Our target is the energy transducer TonB from Burkholderiales.

Target sequence: MTEGQVQYVRQPTPAFPSISRRLGESGKVVVGIYFSADGFAKRVVLQQSSGFDRLDKAALDAAITAQVTPIRRPGANAETMYLLAAPFNFVLN

Starting nanobody, numbered sequentially along its chain: QVQLQESGGGLVQAGGSLRLSCAASGNISDFDPMGWYRQAPGKEREFVAAISWSGRTRYADSVKGRFTISRDNAKNTVYLQMNSLKPEDTAVYYCASFLDDYWGQGTQVTVSS

In silico complex, binder last:
């Protein structure tokens, strides 16, 4: 729904927790970010856990920084929200 | 069973300052991002500011540079320092959690010209 008409103004970038690096924790987290038409996140939900609470929390913490270009759609009102699935890959090197 | 309680609203002259507080009680998650929204009569609720558990912040353009959000994790409280207030800042201000979607009852801020 949002890929071709929504661009990040501020793309969230989680910090890889240092404890997770030391413990060898890795994986993918998907956070659902609900944006209003003005492009600010109004709600975040965990759509896919990495299996590690620390990584999931890092992704959720970063998601609050997300901002997209304002969204203009016919029929939308101020209460319309747009869901963007935001994947975060925590890769050990 | 989480309760969010706002305080600090009131009547202030344009150019003045107010500090809002939002105390969270109950089993709110430590990592739940918190924020402030506002709603003027006859208008839709709009985003004001948000702060993550680690201290990352976001502001609406209309308040950037005038409002500062902060967090005291020991008191489980979020603050909104509002400086250089304008009549258009008049609204009911709501505290909200982003992950668990809890909302406070709101506190009125009225800025006279």
């Amino acid at each position: 729904m949002t890929e071709g008409q929504v661009q990040y103004v501020r793309q969230p970038t989680p910090a890889f927790p240092s404890i997770s690096r030391r413990l060898g924790e890795s994986g993918k987290v998907v956070v659902g970010i609900y944006f209003s038409a003005d492009g600010f996140a109004k709600r975040v939900v965990l759509q896919q856990s990495s299996g590690f609470d620390r990584l999931d929390k890092a992704a959720l913490d970063a998601a609050i920084t997300a901002q997209v270009t304002p969204i203009r759609r016919p029929g939308a009102n101020a209460e319309t929200m747009y869901l963007l699935a935001a994947p975060f890959n925590f890769v050990l090197n | 069973q989480v309760q969010l309680q706002e305080s600090g609203g009131g009547l202030v002259q344009a150019g003045g300052s107010l500090r809002l507080s939002c105390a969270a009680s109950g089993n709110i998650s430590d990592f739940d991002p918190m924020g402030w929204y506002r709603q003027a009569p006859g208008k839709e609720r709009e985003f004001v500011a948000a702060i993550s558990w680690s201290g990352r912040t976001r502001y609406a353009d209309s308040v950037k540079g005038r409002f500062t959000i902060s967090r005291d994790n020991a008191k489980n409280t979020v603050y909104l320092q509002m400086n250089s207030l304008k009549p258009e800042d008049t609204a009911v201000y709501y505290c909200a959690s982003f992950l668990d979607d809890y909302w406070g009852q709101g506190t009125q801020v009225t800025v006279s010209s």

The structures and binding changes we discuss are all computed predictions, not measurements.

Round one changes the binder's F to L at position 98, in CDR3. Built from the starting design, this variant is predicted to be the weaker binder. F98 rests against the target's A41, K42, R43 and I64, and its backbone hydrogen-bonds to V44 in a target strand. With leucine, no reliable pose emerges. Leucine is hydrophobic too, but may lack the breadth to cover both strand and helix.

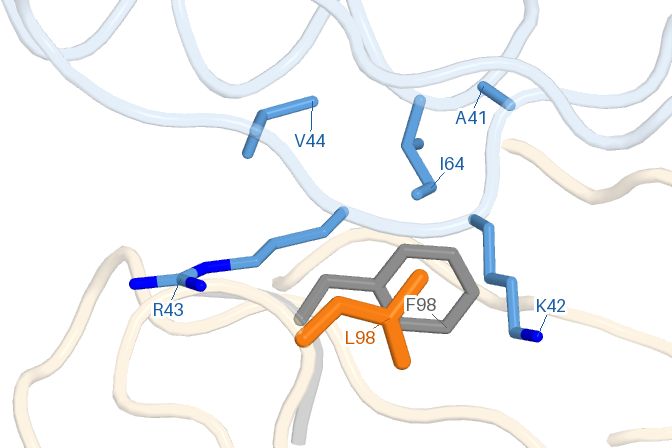
F to L at position 98 near target A41, K42, R43, V44 and I64, with the old side chain gray, the new one orange and target residues blue. These views use one predicted model apiece and draw its polar contacts as dashes; the text goes by what most predictions agree on, which may be fewer bonds.

Round two tries F to D at position 98. Under this edit, predicted binding is worse, and the placement is uncertain. The target's K42 and R43 might seem to invite an acid, but aspartate probably cannot replace the ring's nonpolar contact with I64. We keep F98.

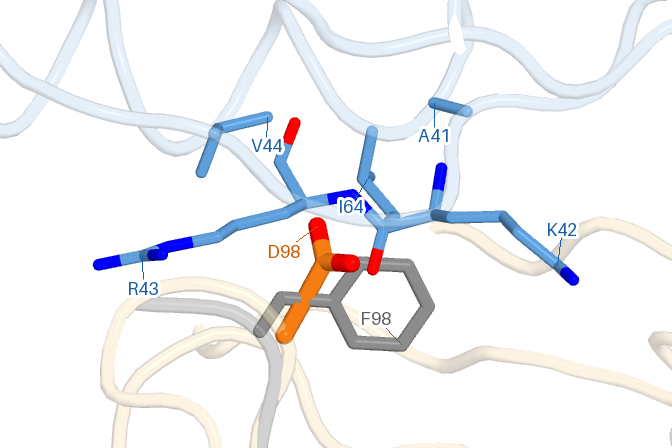
F to D at position 98, laid onto the earlier pose, near target A41, K42, R43, V44 and I64.

Round three makes A to L at position 50 and R to K at position 56, both in CDR2. The pair seems to diminish predicted affinity. Binder A50 sits against target I64, while binder R56 forms a salt bridge with target D61 and a hydrogen bond to the T13 backbone. The variant has no dependable pose. Leucine may crowd the helix, or lysine may miss arginine's bonds, and we cannot separate the two.

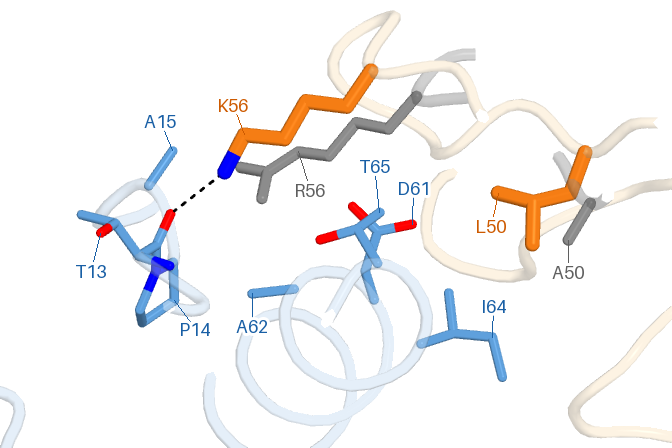
R to K at position 56 and A to L at position 50, near target T13, P14, A15, D61, A62, I64 and T65.

Round four combines S to V at position 52, Y to L at position 59 and F to M at position 98. This variant is modelled as weaker than the starting design, with no settled pose. Valine lacks the hydroxyl that binder S52 offers target D61, and methionine lacks the ring of F98. Either loss could matter, whereas binder Y59 only grazes target F40.

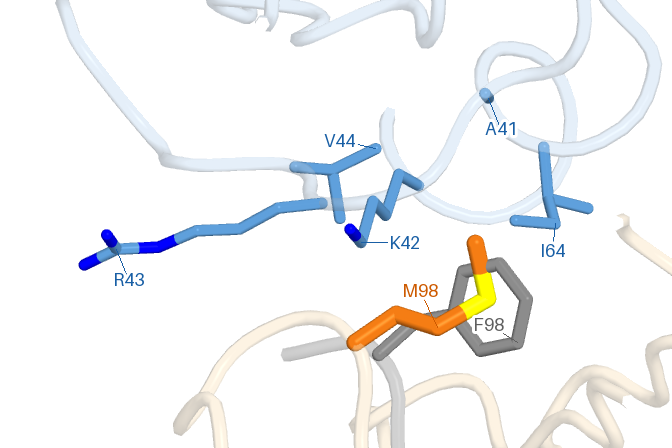
F to M at position 98, near target A41, K42, R43, V44 and I64.

Round five brings P to G at position 33 in CDR1, S to G at position 52 and D to M at position 101 in CDR3. Under these edits, computed binding is better. Binder M101 lies against target R43, as the aspartate did, perhaps using the nonpolar stem of the arginine. The glycines give up close contact with target I64 and a hydrogen bond to target D61. Binder R58 picks up target F40, but A50 loosens from target I64 and F98 loses its backbone bond. These contacts do not readily explain the gain. All three edits carry forward as the best design so far.

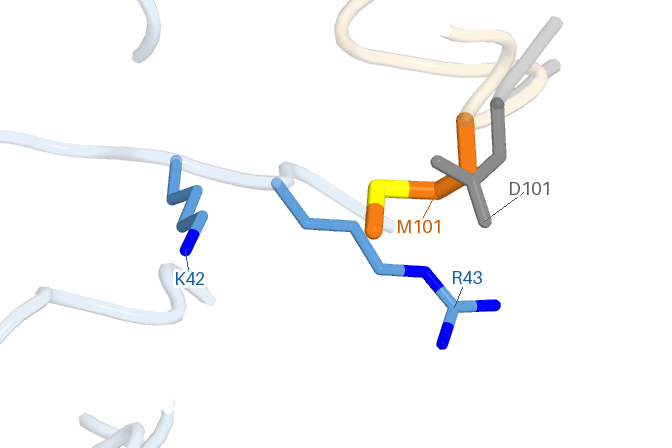
D to M at position 101, near target K42 and R43.

Round six reverses one of them, G to S at position 52. This seems to enhance predicted affinity. Glycine only brushed the target helix, while serine hydrogen-bonds to D61 and nestles against D61 and I64. Binder E44, in the framework, also gains a hydrogen bond to the target's A78 backbone. A small hydrogen-bond donor evidently suits this spot, and round five probably improved despite losing it. Serine stays, alongside G33 and M101.

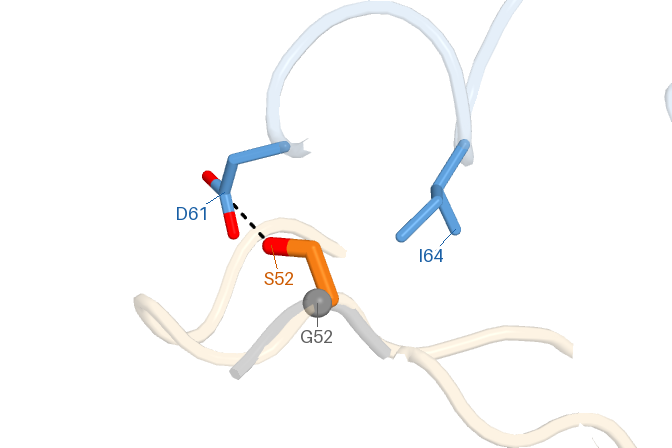
G to S at position 52, near target D61 and I64.

Round seven makes I to F at position 51, F to E at position 98 and M to Q at position 101. Against the best design so far, this variant is predicted to be much weaker, and it cannot be placed reliably. Binder I51 hardly meets target I64, but F98 and M101 both lie against the target strand. Making them polar may cost that packing, echoing the aspartate in round two.

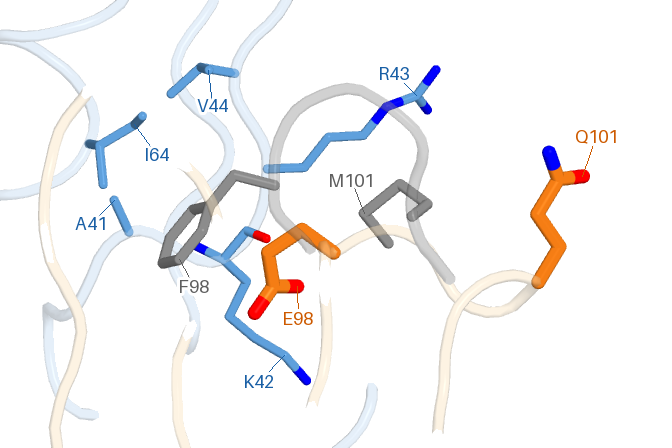
F to E at position 98 and M to Q at position 101, laid onto the earlier pose, near target A41, K42, R43, V44 and I64.

Round eight is a single edit, R to L at position 56. Under it, modelled binding is worse. The arginine reached target D61, A62 and the T13 backbone, whereas leucine simply leans on target T65. That contact apparently does not repay the lost salt bridge and hydrogen bond, so the edit is set aside.

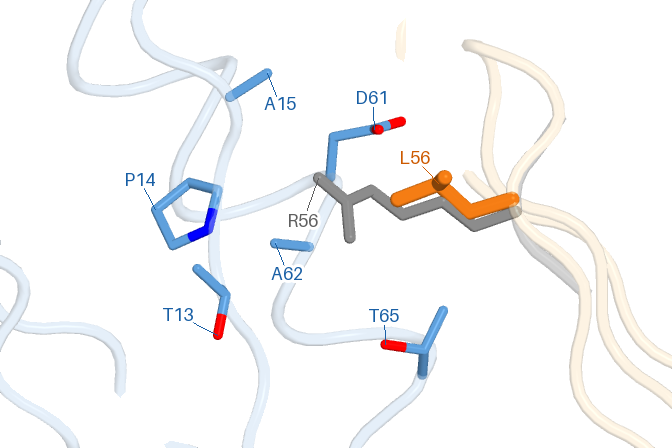
R to L at position 56, near target T13, P14, A15, D61, A62 and T65.

Round nine pairs R to L at position 56 with R to N at position 58. Together they seem to enhance predicted affinity over the best design so far. Binder R58 held its positive charge close to the target's R10. Asparagine removes that likely repulsion and, though it leaves target F40, still touches R10 and T65 and hydrogen-bonds to Q67. The backbone of binder T57 now bonds to target R10 as well, while L56 only skims the helix. Since leucine alone was unfavorable, asparagine makes the difference here, although we never see it without leucine. Both edits carry forward.

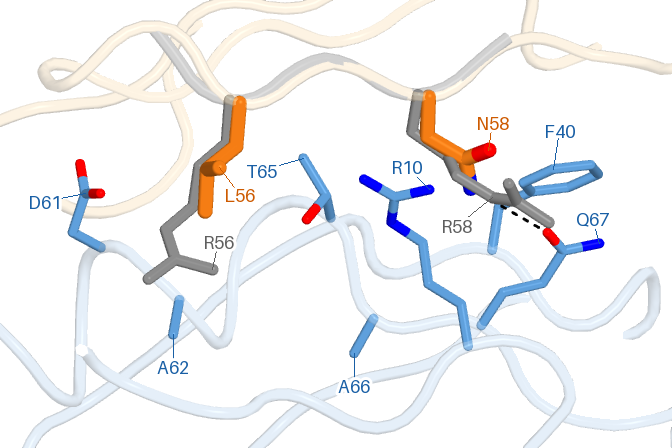
R to N at position 58 and R to L at position 56, near target R10, F40, D61, A62, T65, A66 and Q67.

Round ten makes F to L at position 98 and L to Y at position 99. The variant is computed to be far weaker than the best design so far. Binder L98 retains the backbone bond to target V44 and contact with K42 and I64, but loses A41. Binder Y99 covers target V44 and L60, as leucine did. New contacts appear elsewhere, including hydrogen bonds from binder Y37 and N58 to the target backbone, so the contacts poorly explain so large a drop. Losing the F98 ring is a plausible contributor, given round one.

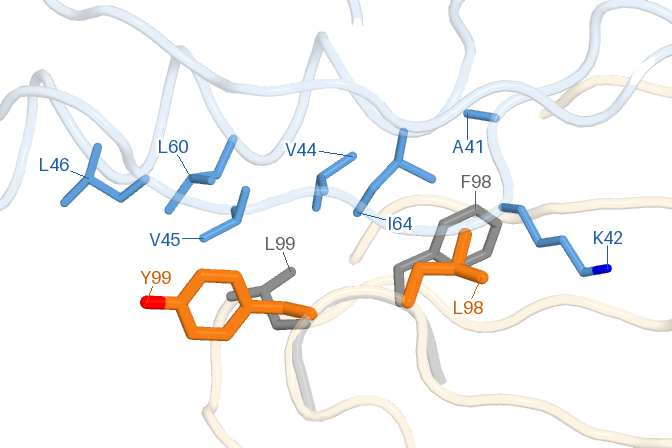
F to L at position 98 and L to Y at position 99, near target A41, K42, V44, V45, L46, L60 and I64.

Round eleven combines F to L at position 31, S to Y at position 52 and T to E at position 57. Under these edits, predicted binding is far worse, with no trustworthy pose. Binder F31 lay against target K57, and binder T57 bonded to target R10 through its backbone. Tyrosine may be too large for the serine's place beside target D61, though the other edits could also contribute.

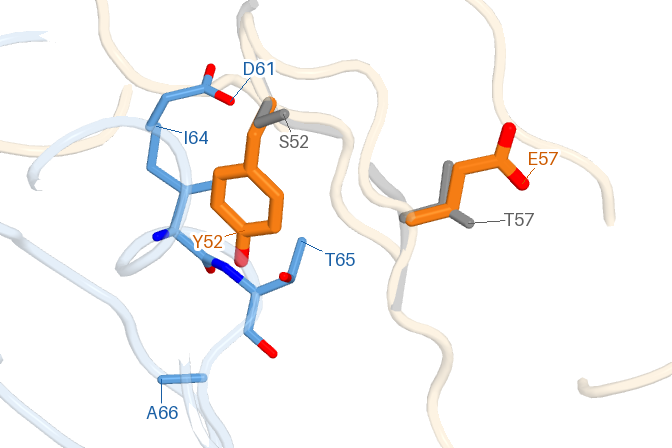
S to Y at position 52 and T to E at position 57, laid onto the earlier pose, near target D61, I64, T65 and A66.

Round twelve makes A to G at position 50, S to F at position 54 and L to I at position 56. These seem to diminish predicted affinity sharply, leaving the pose unresolved. Binder A50 and L56 touch the helix only lightly, but S54 hydrogen-bonds to target D61 through both backbone and side chain. Replacing its hydroxyl with a bulky ring is the likeliest cause, although it is not tested alone.

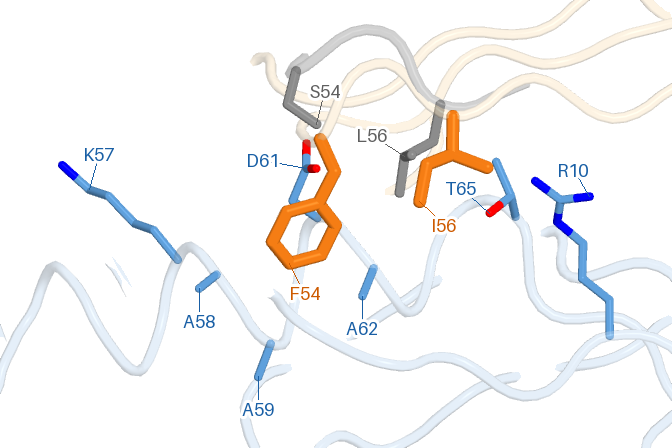
S to F at position 54 and L to I at position 56, laid onto the earlier pose, near target R10, K57, A58, A59, D61, A62 and T65.

Round thirteen brings I to H at position 51, N to H at position 58 and Y to L at position 59. This variant is modelled as much weaker than the best design so far, and its position on the target is unclear. Histidine may fit less well than binder N58 among target R10, T65 and Q67. Binder I51 and Y59 make little target contact, but changing them could disturb the support for CDR2.

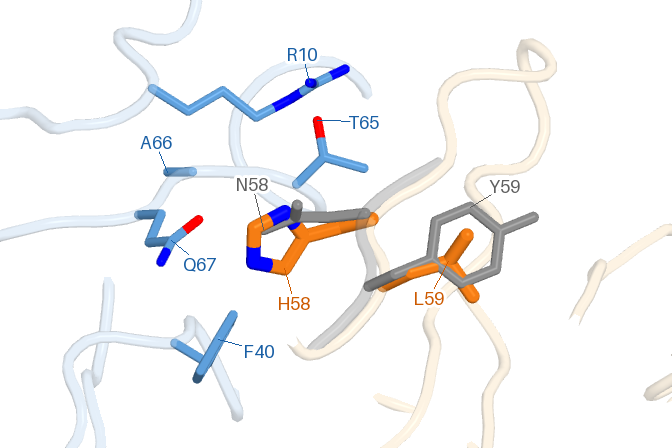
N to H at position 58 and Y to L at position 59, laid onto the earlier pose, near target R10, F40, T65, A66 and Q67.

Round fourteen makes D to Y at position 32, I to L at position 51 and S to M at position 52. Under this set, computed binding is far worse, and no convincing pose appears. Binder D32 and I51 sit just at the edge of target I64. Methionine, like valine and tyrosine before it, cannot reproduce the serine's compact bond to target D61, which may explain part of the loss.

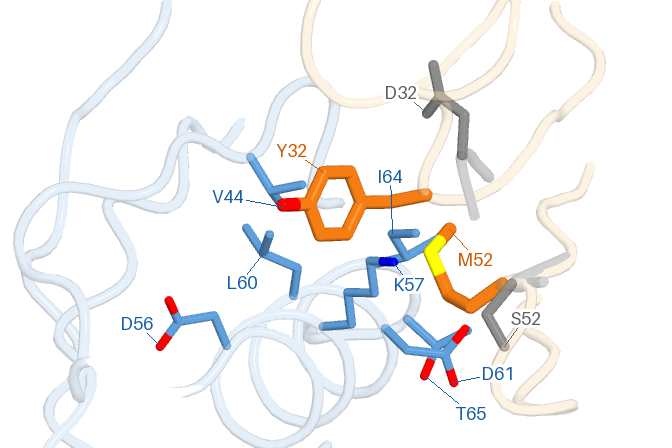
S to M at position 52 and D to Y at position 32, laid onto the earlier pose, near target V44, D56, K57, L60, D61, I64 and T65.

Round fifteen combines T to N at position 57, F to Y at position 98 and L to Y at position 99. These seem to diminish predicted affinity greatly, again without a reliable pose. Binder T57 bonds through its backbone, so the effect of asparagine is unclear. The tyrosines bring hydroxyls and extra bulk to the nonpolar patch around target V44, L60 and I64, suggesting that an aromatic ring may not be enough.

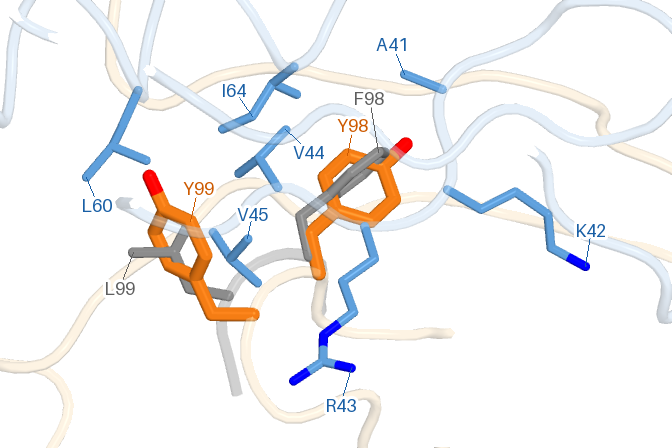
F to Y at position 98 and L to Y at position 99, laid onto the earlier pose, near target A41, K42, R43, V44, V45, L60 and I64.

Round sixteen makes S to D at position 52 and S to D at position 97. The variant is predicted to be far weaker than the best design so far, with no dependable placement. Binder S97 only brushes target K42. At position 52, a hydrogen-bond donor becomes a negative charge beside target D61, so repulsion is a reasonable guess.

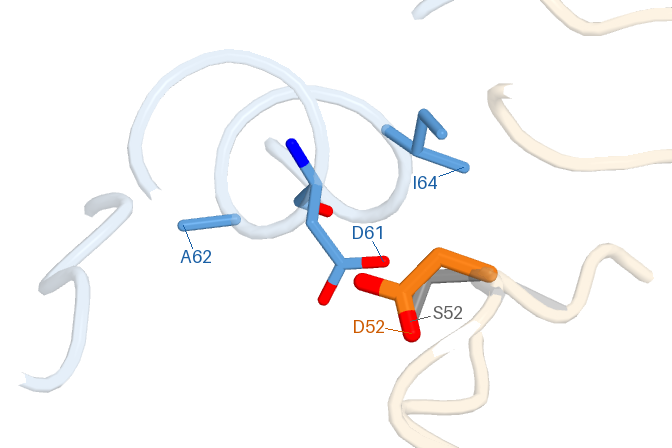
S to D at position 52, laid onto the earlier pose, near target D61, A62 and I64.

The best design overall is the one from round nine, which differs from the start by G33, L56, N58 and M101. It has a confidently modelled interface and is predicted to bind far better than the starting nanobody.

Its sequence is: QVQLQESGGGLVQAGGSLRLSCAASGNISDFDGMGWYRQAPGKEREFVAAISWSGLTNYADSVKGRFTISRDNAKNTVYLQMNSLKPEDTAVYYCASFLDMYWGQGTQVTVSS

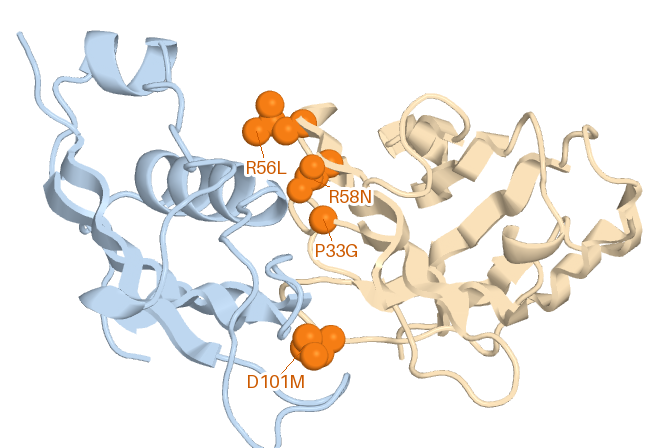
The final complex, with the target pale blue, the binder pale orange and the side chains that differ from the start as orange spheres.

So what does this target want? The predictions favor phenylalanine at binder position 98, spanning target A41, K42 and I64, with its backbone bonded to V44. Every variant replacing it fares worse. Beside it, binder L99 covers target V44 and L60, and M101 lies along R43, though neither is tested alone.

At the target's D61, the predictions favor small hydrogen-bond donors at binder positions 52 and 54, supported by the backbone of W53. Near the target's R10, they favor a neutral, polar residue at binder position 58 that still reaches Q67, and leucine at position 56 succeeds only in that company. Binder F31, Y37, E44 and F47 complete the interface, meeting target K57, K42, A78 and F40 respectively.

The predictions argue against bulk or negative charge facing target D61, positive charge beside target R10, and acids or tyrosines in place of the binder's F98 and L99. Much of that evidence comes from combined edits, so it says more about which arrangements to preserve than about any single substitution.